Designing a minibinder against a pyridoxamine 5'-phosphate oxidase family protein

The target, a pyridoxamine 5'-phosphate oxidase family protein from Ignavibacteria bacterium: MKSRITQIRDMSVIEQELTHGKAGVLSFISPDEELVQAVVPYLYLDKNIYLFFEESDENFLSMNFDNNVSFAVFKAENGKEASSLAKGYKLLQILCRGIIRRVEEVRSAEEVYTQYINKYYSGSEGEESFIGIRGVFIDTEEIQASSVSA

The starting binder, 73 residues long: SRPLTEKEREILALVDELDDPEVREEAKARLRALFNSGRPPRHAVNTSDVLERMSPEKARIFAVLLIEVLFGS

Folding the sequences together gives this model.
Amino acid sequence: MKSRITQIRDMSVIEQELTHGKAGVLSFISPDEELVQAVVPYLYLDKNIYLFFEESDENFLSMNFDNNVSFAVFKAENGKEASSLAKGYKLLQILCRGIIRRVEEVRSAEEVYTQYINKYYSGSEGEESFIGIRGVFIDTEEIQASSVSA
Amino acid sequence: SRPLTEKEREILALVDELDDPEVREEAKARLRALFNSGRPPRHAVNTSDVLERMSPEKARIFAVLLIEVLFGS
Repeated sequence: MKSRITQIRDMSVIEQELTHGKAGVLSFISPDEELVQAVVPYLYLDKNIYLFFEESDENFLSMNFDNNVSFAVFKAENGKEASSLAKGYKLLQILCRGIIRRVEEVRSAEEVYTQYINKYYSGSEGEESFIGIRGVFIDTEEIQASSVSA
Repeated sequence: SRPLTEKEREILALVDELDDPEVREEAKARLRALFNSGRPPRHAVNTSDVLERMSPEKARIFAVLLIEVLFGS
């Protein structure tokens, strides 16, 4: 299987796709020098990628704060079913690189968490508690987007 | 339990291509549990064991399918 990769440079398009993306793949090296890869829901806000975890979550506990991480958002392009066996699939890939940091201010984390919950549960915001939830963000340094096709 | 959707079957087919049988069977069991939970995960779904063992092309397809199944509309 071979792919073609074409760069996308329109930041307006890239930010729209980041804003509306459902989830992405977070990749980082833990303090124990193990690669961690996880599919995570997220909120893109103010050039940052916000993530929320239960404080006991093993992926959160493995984070190496103030170090580089990567975050990838993927989307099947319109009108194509993504089949692993079919030729002609087309995917949008947005790769973000940056520094993973804690959201230090509790009230700031709670305010962003409300927007994060509204992204996934609009119309029924719900009584989602912030208790036991920890916020982190990727301080984004680089964004590369591409169309990947085979 | 319900029949698997086409996308769910495709995800499992990608996992079946992995060389390590313990990794294959453990990943499939975890994925089946996720497929049957009936709601999108609110938190991280660790995929380290699967993604690091796939070619870049297969990893992208796996990620797209998984995101669409678990979080998609």

The site centers on the target strand carrying Gln37 and Val39, which forms backbone hydrogen bonds with a binder loop and the start of binder helix 3. Binder helix 4 lies across a largely nonpolar target surface that includes Ala23, Phe74 and Ala82.

Nothing here is measured: every structure and outcome is a prediction. Each candidate is made from, and compared with, the incumbent, the best design so far.

Q: Binder Val45 shares a backbone hydrogen bond with target Val39, and Phe71 in binder helix 4 rests on target Ala23 and Pro41. What do V45L and F71D do together?

A: Predicted affinity falls steeply, and both changes are dropped. Neither new residue can be placed reliably. Putting a charge on a nonpolar patch is a plausible cause, but the leucine may also contribute.

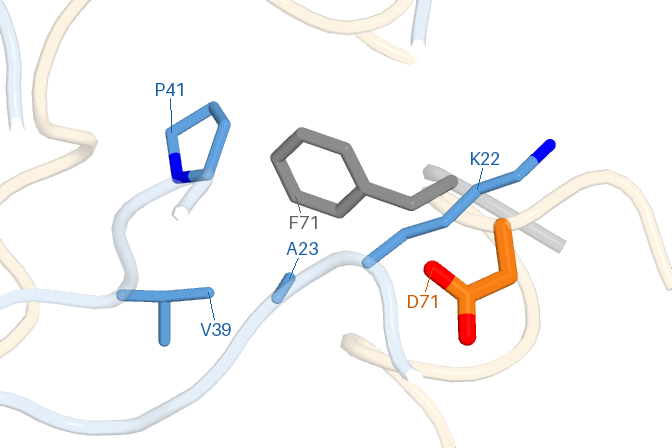
F71D, with the old side chain gray, the new one orange, and target Lys22, Ala23, Val39 and Pro41 blue. Dashes in these pictures mark polar contacts in a single prediction; the discussion ignores those that don't recur across predictions.

Q: Glu10, in binder helix 1, only grazes target Ala82, Ser83 and Ser84. How does E10H fare?

A: It ranks about level, so the incumbent stays. The histidine hydrogen-bonds to the backbone of target Ser83 and meets Ala86. Binder Ile61 gains contact with target Leu85 while binder Leu14 loses target Ser84, so gains and losses may cancel.

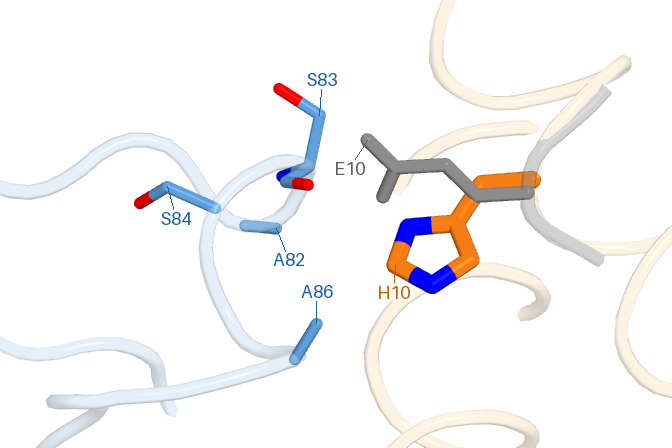
E10H beside target Ala82, Ser83, Ser84 and Ala86.

Q: Ala44, in the binder loop, sits against target Phe53 and Asn59. What follows from A44G?

A: The candidate underperforms in silico and is set aside. Glycine keeps only faint contacts. Removing the methyl group probably costs packing and makes the loop more flexible.

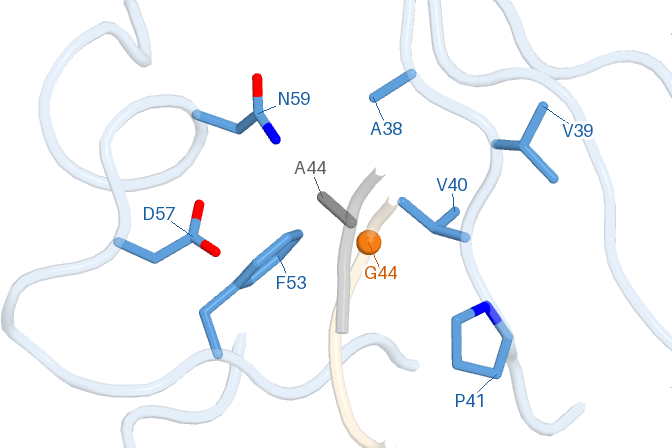
A44G with target Val39, Val40, Phe53 and Asn59.

Q: In binder helix 4, Arg60 lies against target Phe74 and Val148, while Glu68 skims target Ala76. What happens with R60E and E68R?

A: The pair is predicted to be severely damaging and is not kept. Binder Glu60 touches target Phe74 and Leu91, the new arginine hardly reaches the target, and binder Leu14 loses target Ser84. The charge swap may suit this surface poorly, but neither change can be blamed alone.

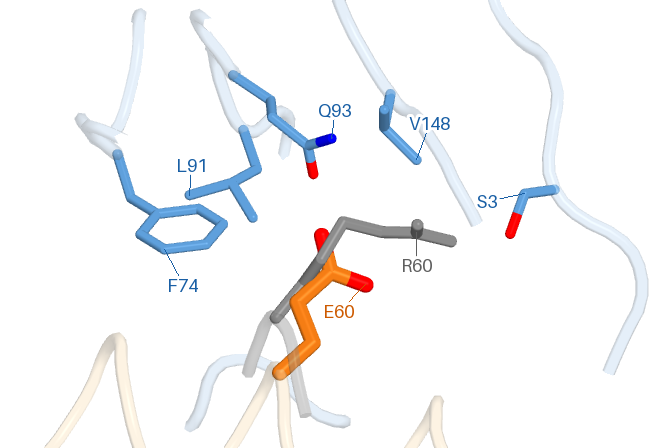
R60E near target Phe74, Leu91, Gln93 and Val148.

Q: Binder Val45 bonds through its backbone to target Val39. What is the effect of V45I?

A: Predicted affinity rises, and this candidate becomes the incumbent. The backbone bond persists and binder Leu14 loses target Ser84, so the contacts do not explain the gain. Isoleucine may help by adding nonpolar bulk while retaining valine's beta branching, which favors an extended backbone.

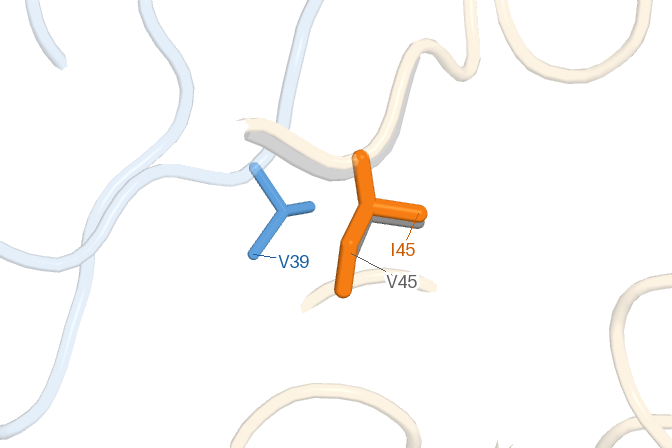
V45I alongside target Val39.

Q: Glu68 in binder helix 4 now brushes target Ala82. Where does E68Y rank?

A: Far lower, so glutamate stays. No dependable placement emerges for the tyrosine, leaving the cause unclear. A residue with little direct contact is not necessarily free to change.

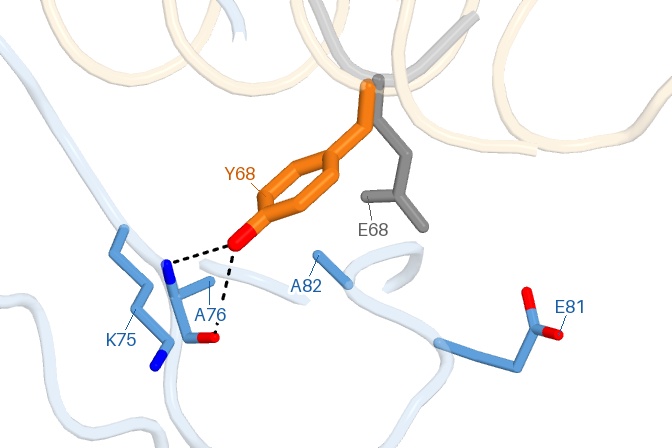
E68Y with target Lys75, Ala76, Glu81 and Ala82.

Q: Ile45 pairs the binder loop's backbone with that of target Val39. What does I45P do?

A: It underperforms by a wide margin in silico and is discarded. Proline makes no lasting target contact, and binder Ala44 and Asn46 both lose target Asn59, although binder Leu66 gains target Val39. Proline has no backbone NH and restricts the chain's shape, which probably disrupts the strand pairing.

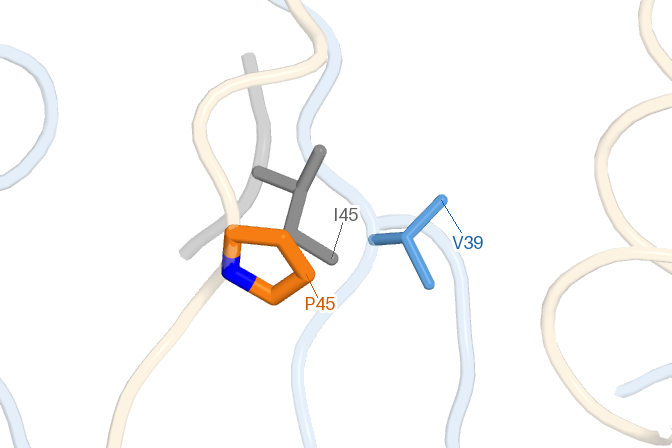
I45P alongside target Val39.

Q: Lys7 in binder helix 1 touches target Glu81, and binder Ala44 meets target Phe53 and Asn59. How do K7A and A44G fare together?

A: Predicted affinity falls, and neither is carried forward. Binder Ala7 has no consistent contact and Gly44 only light ones, though binder His43 engages target Glu54 and binder Glu68 reaches target Lys22. The earlier result for A44G suggests that glycine could account for the loss; the effect of K7A is unresolved.

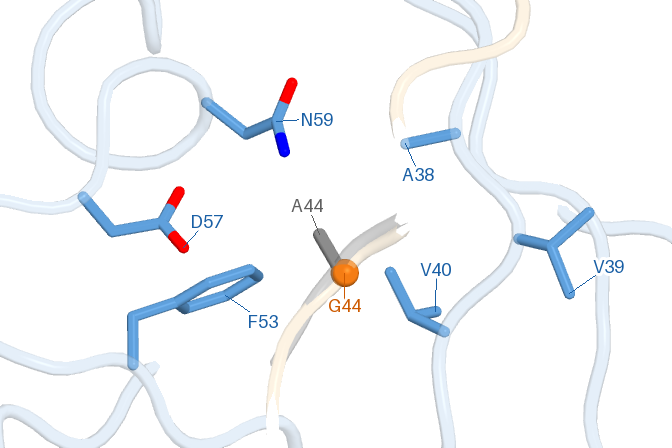
A44G amid target Ala38, Val39, Phe53 and Asn59.

Q: Binder Glu10 now leans on target Ser83. What comes of E10Y?

A: The change is predicted to be tolerated, but the incumbent stands. Tyrosine contacts target Ala82 instead. With histidine also neutral, this position appears to contribute little.

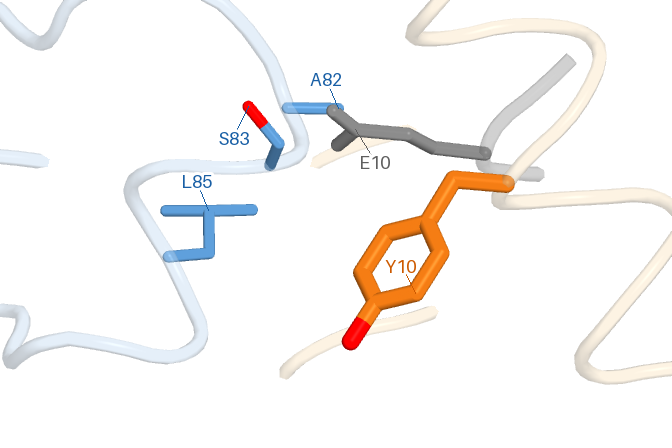
E10Y near target Ala82, Ser83 and Leu85.

Q: Ile67 in binder helix 4 nestles against target Ala23 and Val39. How does I67E compare?

A: It ranks lower, and isoleucine is retained. Glutamate touches target Lys22 and Ala23 and hydrogen-bonds to their backbones, but gives up Val39. Binder Leu51 and Leu66 pick up target Val25 and Val39, respectively. The new contacts probably fail to repay the cost of partly burying a charge.

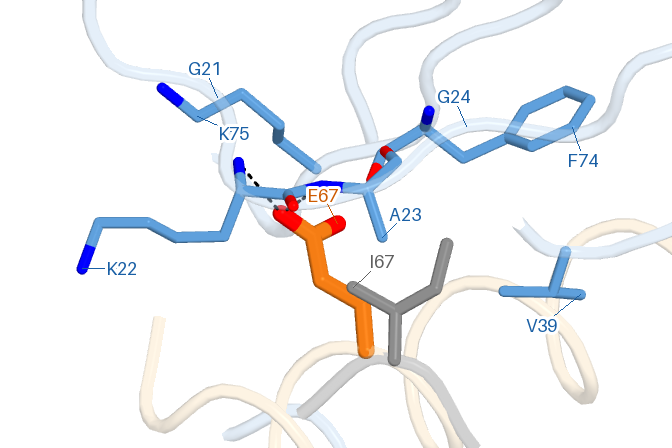
I67E with target Lys22, Ala23, Val39 and Phe74.

Q: Thr47 in the binder loop pairs backbone to backbone with target Gln37 and also bonds to that backbone through its hydroxyl. What happens with T47V?

A: It outperforms in silico and takes over as the incumbent. Valine preserves the backbone pairing and fits against target Gln37, Ala38 and Val39. It is nearly threonine's shape, so the likely lesson is that this spot rewards nonpolar packing more than a hydroxyl, which must shed water to bond.

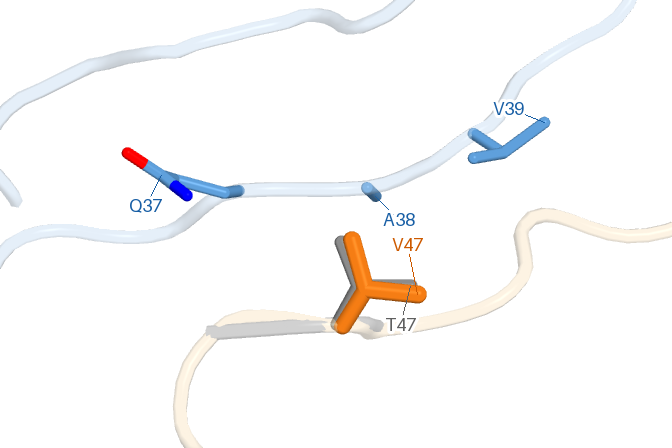
T47V against target Gln37, Ala38 and Val39.

Q: Glu6 in binder helix 1 contacts target Ser83. What does E6F do?

A: Predicted affinity holds about steady, and the change is not adopted. Phenylalanine touches the same serine, while binder Glu10 loses it. This edge of the site seems to offer a ring little to bury against.

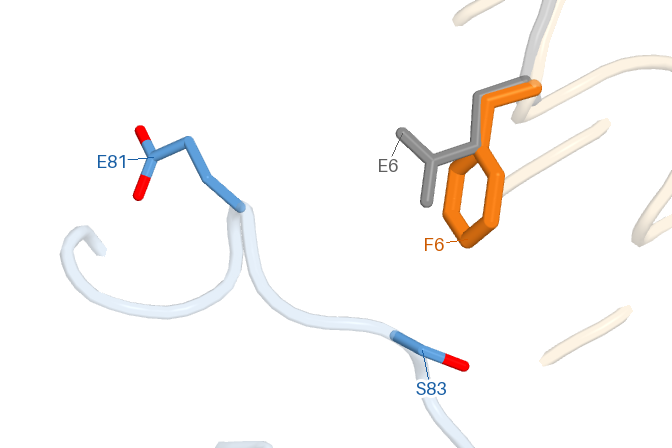
E6F beside target Glu81 and Ser83.

Q: Binder Ala44 still rests on target Phe53 and Asn59. How does A44Q fare?

A: It is predicted to be severely damaging, so alanine remains. Glutamine reaches target Ala38, Val40, Phe53 and Asn59, hydrogen-bonding to the last, and contacts shift elsewhere. Since glycine also ranks lower, the space probably fits a methyl group, with a longer polar side chain causing strain despite its extra contacts.

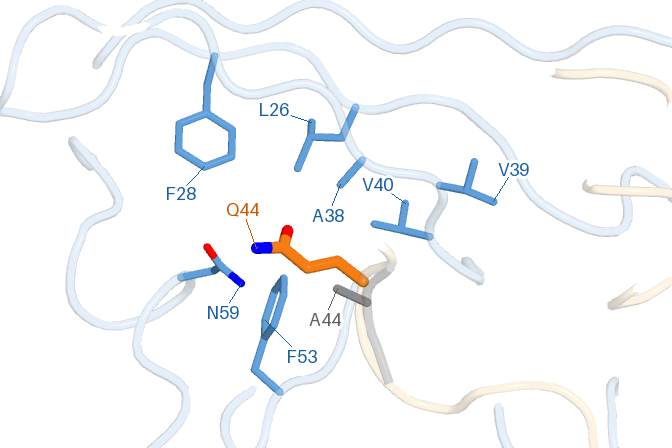
A44Q among target Ala38, Val40, Phe53 and Asn59.

Q: Ala63 in binder helix 4 sits on target Phe74. Where does A63L rank?

A: About even, leaving the incumbent in place. Leucine adds contact with target Val25. Binder Val64 trades target Leu85 for Ala76 and Ala82, while binder Val47 loses target Ala38 and binder Glu6 loses target Ser83. The extra bulk seems to redistribute packing without improving it.

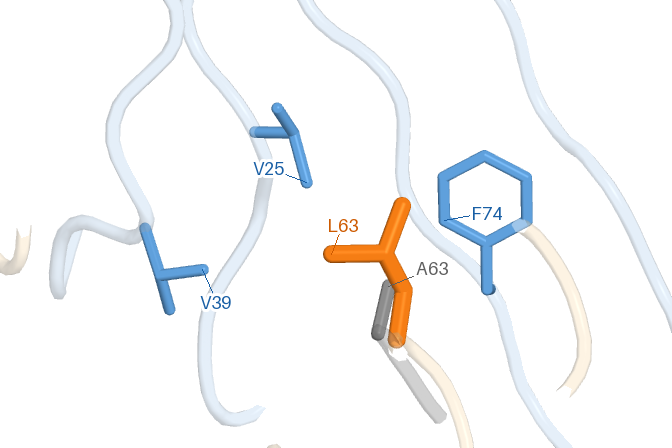
A63L with target Val25, Val39 and Phe74.

Q: Arg42 in the binder loop touches target Tyr121, while Glu52 in binder helix 3 has no consistent partner. What follows from R42L and E52Q?

A: The pair is predicted to be advantageous, and both changes enter the incumbent. Leucine settles among target Pro41, Tyr116, Tyr120 and Tyr121. Glutamine touches target Leu35 and hydrogen-bonds to its backbone. Binder Arg39 also gains a hydrogen bond to target Tyr121 and a salt bridge with target Glu128. The aromatic cluster plausibly suits leucine, but the credit cannot be divided between the changes.

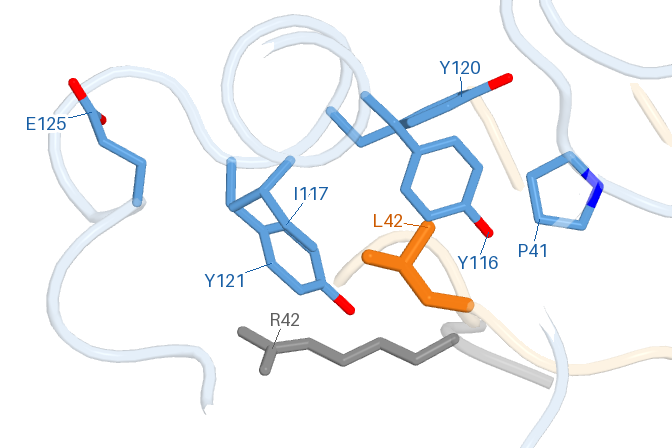
R42L among target Pro41, Tyr116, Tyr120 and Tyr121.

Q: Asn46 in the binder loop hydrogen-bonds to target Asn59. What is the effect of N46F?

A: Predicted affinity falls sharply, and asparagine stays. The modelled position of the phenylalanine is too uncertain to interpret. Its ring cannot make the hydrogen bond and may also be too bulky here.

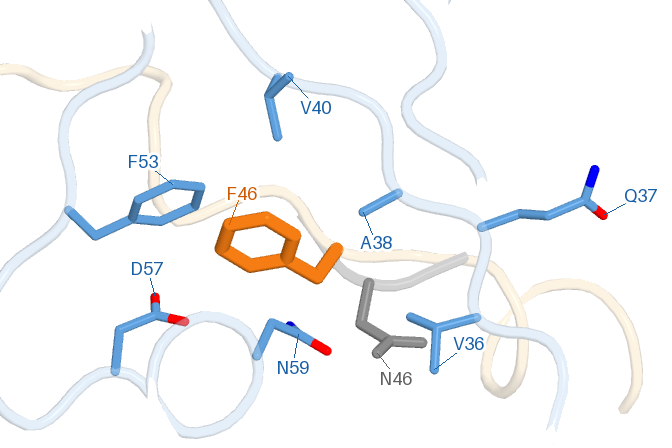
N46F near target Gln37, Ala38, Phe53 and Asn59.

The best design carries R42L, V45I, T47V and E52Q. It ranks far higher than the start, and its interface is predicted with confidence.

Its sequence: SRPLTEKEREILALVDELDDPEVREEAKARLRALFNSGRPPLHAINVSDVLQRMSPEKARIFAVLLIEVLFGS

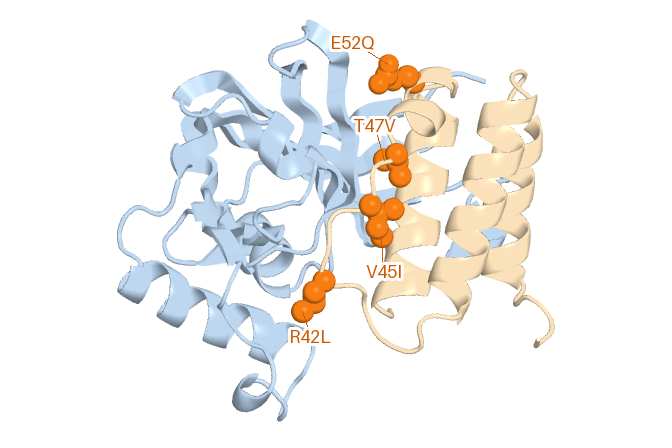
The final complex, with the target pale blue, the binder pale orange, and side chains that differ from the start as orange spheres.

The predictions favor a binder whose positions 45, 47 and 48 pair with the target backbone at Val39 and Gln37. Beta-branched nonpolar residues, Ile45 and Val47, do best among those tried in this binder loop, alongside a small Ala44 against target Phe53 and a polar Asn46 bonding to target Asn59. Binder Leu42 in the target's tyrosine cluster and binder Gln52 at target Leu35 are favored as a pair.

On binder helix 4, the predictions favor nonpolar Ile67 over target Ala23 and Val39, and keeping Glu68. Retaining binder Phe71 and Arg60 looks prudent, though neither is changed alone. Binder positions 6, 10 and 63 tolerate the substitutions tried without gain. The changes to avoid in the binder are proline at 45, glycine or glutamine at 44, phenylalanine at 46, glutamate at 67 and tyrosine at 68.